The target was bacterial peptide deformylase: MTIHRIRLLGDPVLRMRSEPVTNHRSPAVRLVGTDMKETLQDLKARHGIGRGLSAPQIGAPMRMIYVEIDEPWLLLNPEIIDVGVEDFLVWDSCFSFPDFMVQVQRAYHIRVNYLDTRGEEQQVDAEGPLAELLQHEIDHLDGVLIVDRPAGLDPFCLREEWNKHYGDVGLYGEPTPRHEPLASTPI

The starting design was a 66-residue, three-helix minibinder: SERLLRLLKEIAAYYQRDEEAAKASGEPDEEDLAKVKKYGFDSVEEYIAYLKSLIAEYEAAIKRAQ

This is the structural model for those sequences.
């Protein structure tokens, strides 16, 4: 059990392309999976928010993401295999640079393939906030950060200023048909 | 990007100004210390140093692109 100091914007590990997991039973997969869980739970306790973490954010350049909205959910080798026709604007944040928010454009519907901890192939359809979260965490595996995907006219905001002026508006815009390609991604 | 660089400079200036005020008053800024500890830093001074290093990297990258 290890709680890691989150790697921050500027750390080269956040820019690496993470390596595929080739053995779901390896000690490294178990260790990194446990460490992500413990680290996310600590971050949620400190910040009061947080739904997911990527392995690179704890210094492990492995294609693993950990999500916990209600239940623990570890995804190995997650890959977006389908993207719906709608997008939405989202004010997003990241533990790796907690002082500001970035407005980004996300697909409203996605389909994700992944391996579970038993090594079995799984598929999930996600929409809205879950689709945003999975796109955010999967981007980390390709060295992509929300600062790479600004959308809208004024897409950077200090967190305290956002909370003060826009907190009641909400993070998520309305889904609309996509008129422009999403920012360059392996989708 | 230049917008992100400006934002980072504003954040660094915010913490620097508060630290200067804390030194002048002789009372530490407990709110700022609590924030940077959430980020994994032991002190506000350590966080400021990190921000300055990051700003320098972005400034160098922008200069190379020109």

The site combined nonpolar and charged surfaces. Binder helix 1 lay across target F100, V147, F156 and L158, while helix 3 rested on target loop residues L8 and L9. Binder Y15, Y39 and Y47 hydrogen-bonded to target D99, and helix 2 also reached target R46, H47 and E160. All structures and outcomes here came from a structure prediction model, and real binding may differ.

## Mutant 1: L4F

Binder L4, in helix 1, sat against target F100, V147 and F156. Changing it to phenylalanine gave a predicted loss. The ring kept those neighbors and added target L9, so lost contacts did not explain the result. It may have fitted the space less comfortably than leucine.

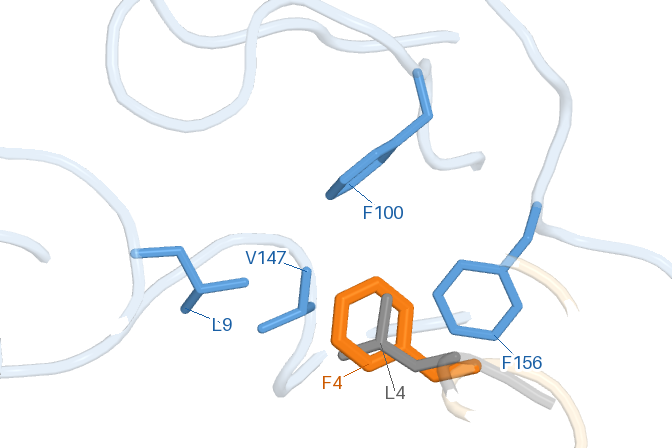
L4F beside target L9, F100, V147 and F156, with the old side chain in gray, the new one in orange and target residues in blue. Throughout, dashed lines are the polar contacts of just the one model drawn; a bond that most other predictions lack is treated as absent in the text.

## Mutant 2: S1M/I11N/Y58L

Binder I11, in helix 1, touched target D99, F100 and L158, while binder S1 and Y58 only grazed target F156 and L9, respectively. The mutant was expected to be a much weaker binder. It could not be placed reliably on the target. A polar asparagine against nonpolar side chains was a plausible cause, though the other changes may have contributed.

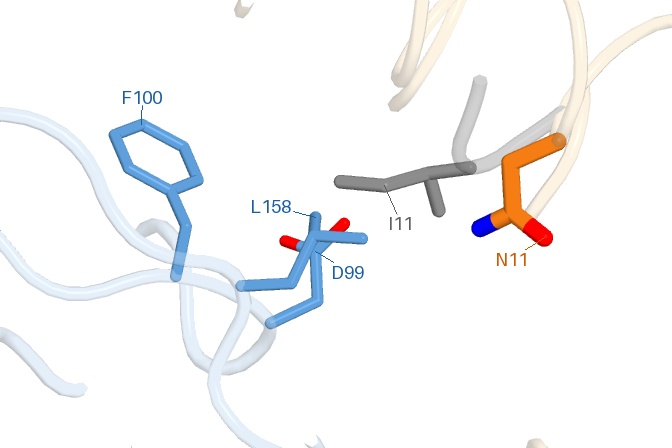
I11N with target D99, F100 and L158.

## Mutant 3: L8S/Y50F/L54I

In helix 3, binder Y50 lay on target L8 and hydrogen-bonded to the backbone of target L9, a residue that binder L54 also touched. The binder's own L8 brushed target F100. A large predicted loss followed, and the binding position became uncertain. Phenylalanine lacks the hydroxyl needed for that backbone bond, but this change was not tested alone.

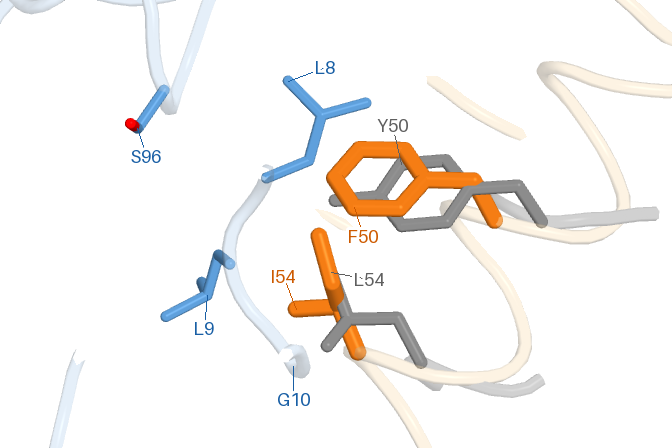
Y50F and L54I near target L8, L9 and G10.

## Mutant 4: K38D

Binder K38, in helix 2, rested against target R46 and H47. Aspartate brought a predicted gain, and this mutant became the working design. D38 formed a salt bridge with R46 and a hydrogen bond to H47. The likely benefit was replacing a positive charge beside the target's arginine with a complementary one.

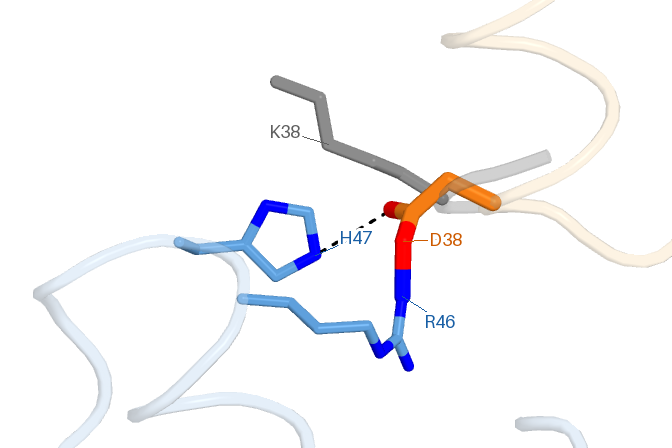
K38D with target R46 and H47.

## Mutant 5: L4Y/K35D/D38E

Binder L4 contacted target F100 and V147. In helix 2, K35 formed a salt bridge with target E160, and D38 engaged target R46 and H47. The predicted loss was large, with no dependable model of the complex. Extra bulk at position 4, an acid facing E160 and a longer side chain at position 38 were all possible causes.

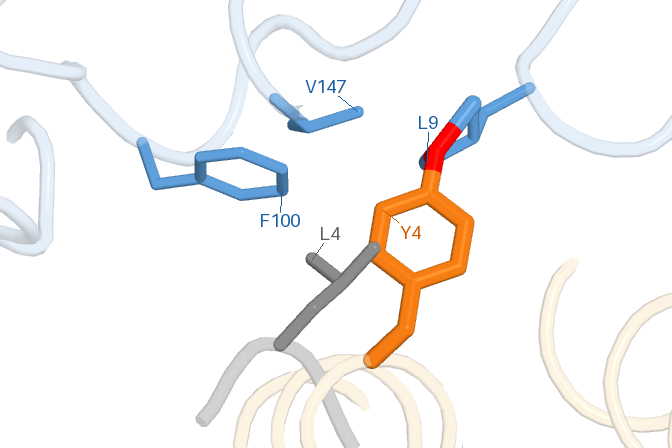
L4Y among target L9, F100 and V147.

## Mutant 6: L4I/L7Y/I11Y

Along helix 1, binder L4 touched target F100 and V147, L7 touched target F100, F156 and L158, and I11 touched target D99, F100 and L158. This combination was expected to bind far more weakly. I4 and Y11 both lost target F100, and binder Y15 lost its hydrogen bond to D99, although Y7 gained one to the F156 backbone. The two bulky rings may have disturbed how the helix sat.

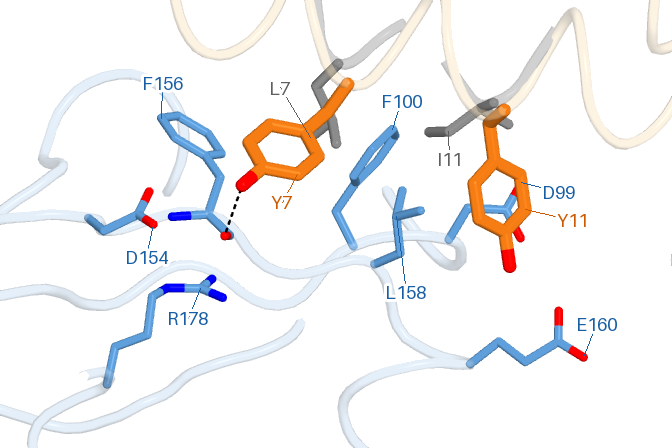
L7Y and I11Y with target D99, F100, F156 and L158.

## Mutant 7: R3E/D38K

Binder R3, early in helix 1, lay on target P155 and F156, while D38 paired with target R46 and H47. The result was a predicted loss. E3 sat near the like charge of target D154, and K38 gave up the salt bridge to R46, making a backbone hydrogen bond instead. Both charge reversals probably hurt, in agreement with mutant 4 for position 38.

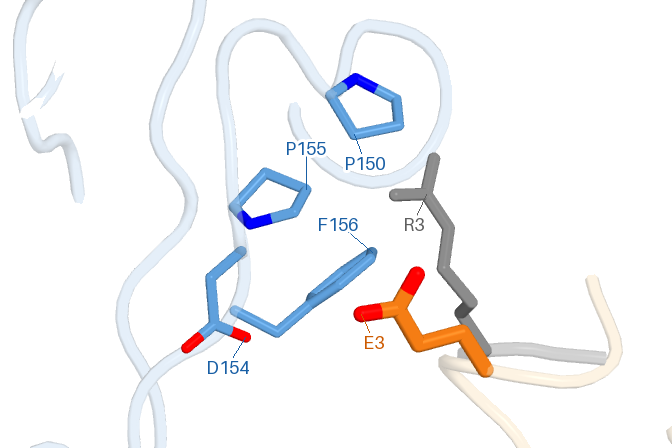
R3E near target D154, P155 and F156.

## Mutant 8: Y50W/L54F

Binder Y50 and L54 covered target L8 and L9, with Y50 bonded to the L9 backbone. Enlarging both produced a large predicted loss. The model gave no trustworthy placement, so crowding of the loop and removal of the tyrosine hydroxyl remained tentative explanations.

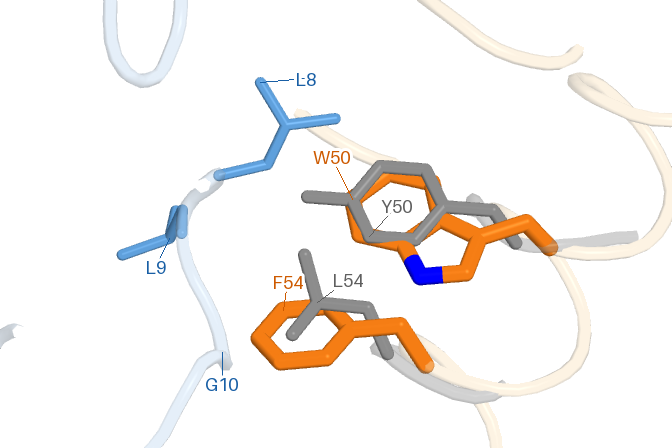
Y50W and L54F beside target L8, L9 and G10.

## Mutant 9: Y15H/Y39F

Binder Y15 in helix 1 and Y39 in helix 2 both touched and hydrogen-bonded to target D99, and Y39 also met target P98. A weaker binder was expected from this pair. H15 kept the hydrogen bond but lost the packing, while F39 did the reverse. Either reduction in contact with D99 could have mattered.

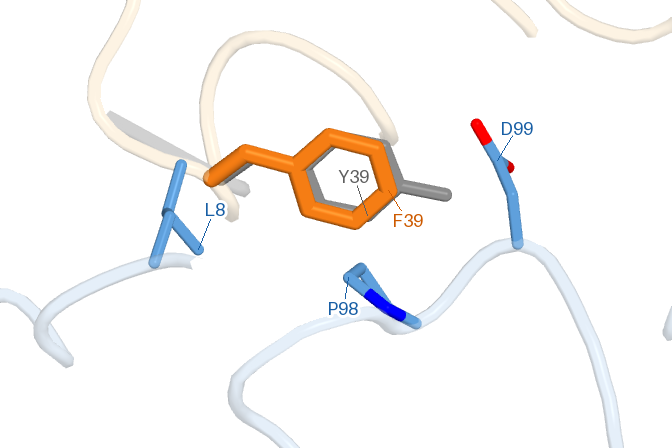
Y39F with target L8, P98 and D99.

## Mutant 10: L4Y/Y50R

Binder L4 sat on target F100 and V147, and binder Y50 held the target loop at L8 and L9. Together the changes caused a large predicted loss. No reliable arrangement emerged, perhaps because two separate parts of the interface were disturbed at once.

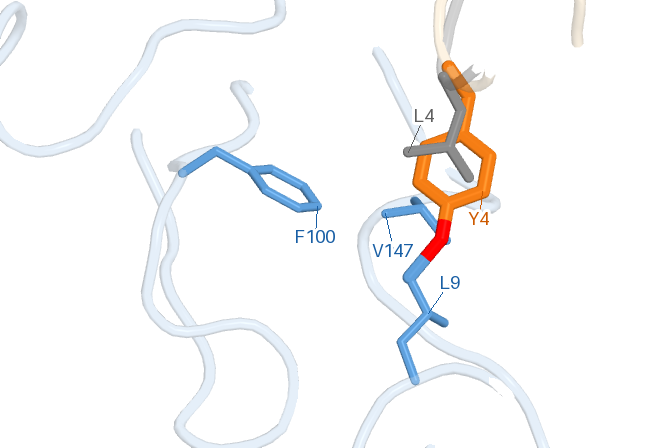
L4Y with target L9, F100 and V147.

## Mutant 11: L7K/I11Y

Binder L7 and I11 shared target F100 and L158, with L7 also reaching target F156 and I11 target D99. The mutant was expected to be a weaker binder. K7 retained only F156, and binder L4 lost F100, although Y11 added a hydrogen bond to the L158 backbone. A charged lysine probably suited this nonpolar patch poorly, but its effect could not be separated from the tyrosine's.

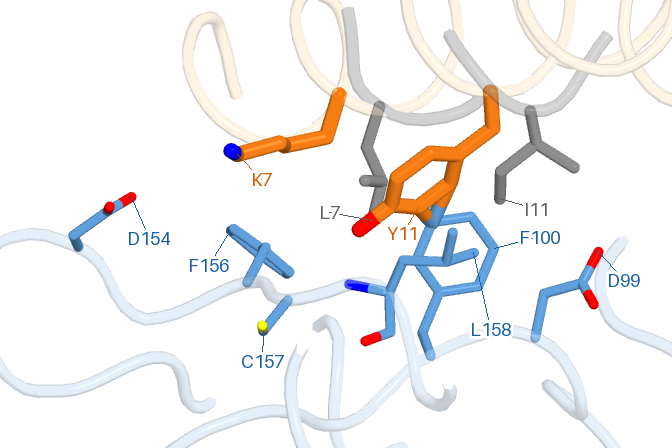
L7K and I11Y near target D99, F100, F156 and L158.

## Mutant 12: R3L/L7A/I11L

Binder R3 touched target P155 and F156, while L7 and I11 together spanned target D99, F100, F156 and L158. These changes gave a predicted gain and joined K38D in the working design. L3 and L11 kept their predecessors' partners, and A7 still reached F100 and F156 but not L158. Binder L4 lost F100, and binder G40 lost a backbone hydrogen bond to target R5. The contacts thus offered no clear explanation, though the new nonpolar face may have fitted more easily.

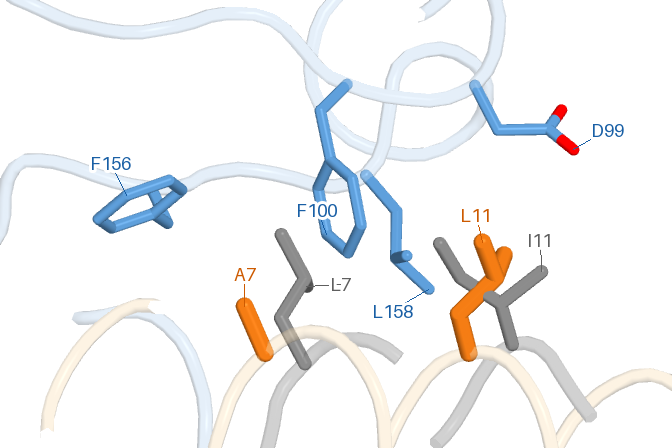
L7A and I11L with target D99, F100, F156 and L158.

## Mutant 13: S43T

Binder S43 lay in a loop and made no lasting contact with the target. Predicted binding was essentially unchanged, and the working design kept serine. Threonine found no steady partner either, which probably explained the indifference.

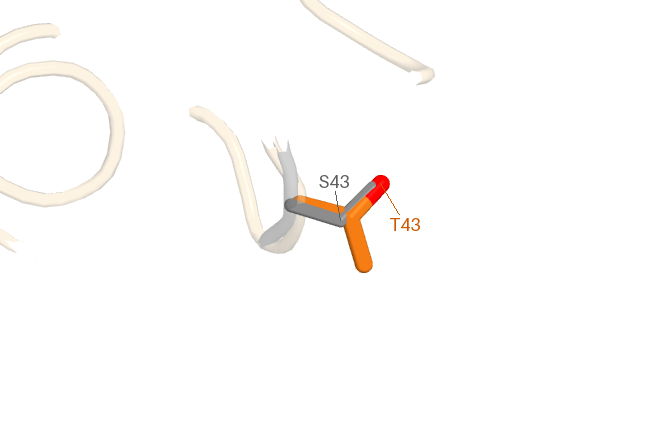
S43T, with no target residue near enough to show.

## Mutant 14: L54E

Binder L54, in helix 3, rested on target L9. Glutamate led to a predicted loss. E54 only skimmed target L9 and G10, and the return of the bond between binder G40 and target R5 did not compensate. The target's leucine apparently favored a nonpolar partner.

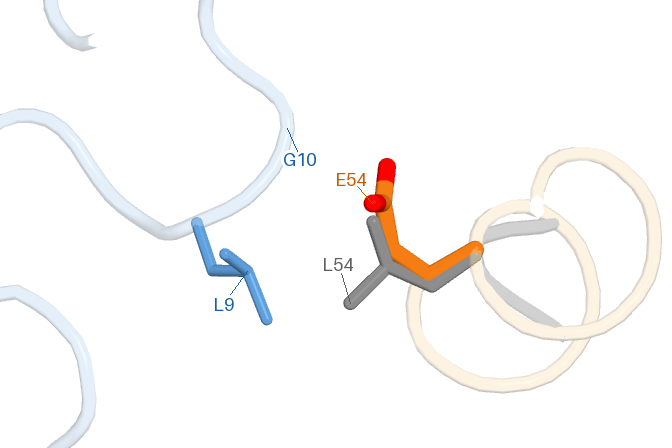
L54E beside target L9 and G10.

## Mutant 15: Y39D

Binder Y39 lay against target P98 and D99 and hydrogen-bonded to the latter. With aspartate, the design was expected to be a weaker binder. D39 made only glancing contact with target R5, L8 and P98. The short acid gave up the packing and hydrogen bond, and D99 may also have repelled it.

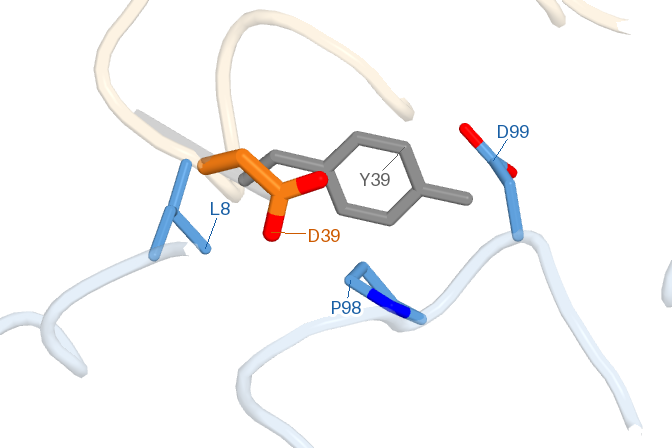
Y39D near target L8, P98 and D99.

## Mutant 16: Y14K/Y39R

Binder Y14, in helix 1, touched target L158, and Y39 engaged target P98 and D99. The pair yielded a predicted gain and entered the working design. K14 formed a salt bridge with target E160, while R39 stayed against P98 and formed another with D99. Matching these acids with positive charges probably helped, though neither change was tried alone.

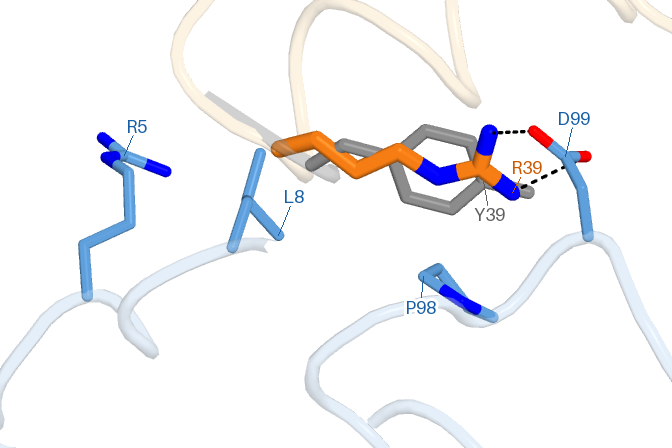
Y39R with target R5, L8, P98 and D99.

## The final design

The best design was mutant 16: SELLLRALKELAAKYQRDEEAAKASGEPDEEDLAKVKDRGFDSVEEYIAYLKSLIAEYEAAIKRAQ

It carried R3L/L7A/I11L/Y14K/K38D/Y39R, had a confidently modelled interface, and was expected to be a much stronger binder than the start.

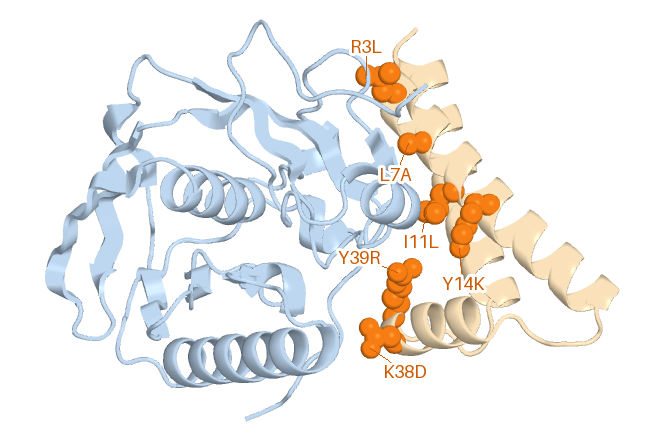
The final complex, with the target in pale blue, the binder in pale orange and side chains that differ from the start as orange spheres.

## What the predictions favored

On helix 1, the predictions favored an aliphatic face of binder L3, L4, A7 and L11 over target F100, V147, P155, F156 and L158. Around it they favored complementary charges: binder D38 at target R46 and H47, R39 at target D99, and K14 and K35 at target E160. Only D38 was shown to help as a single change. Binder Y15 and Y47 retained hydrogen bonds to target D99, while Y50 bonded to the backbone of target L9 and L54 supplied nonpolar contact with it.

The clearest things to avoid were phenylalanine at binder position 4, lysine at 38, and an acid at 39 or 54. Predicted losses also accompanied aromatic or polar residues at 7 and 11 and every replacement of Y50, although that evidence came only from combined changes.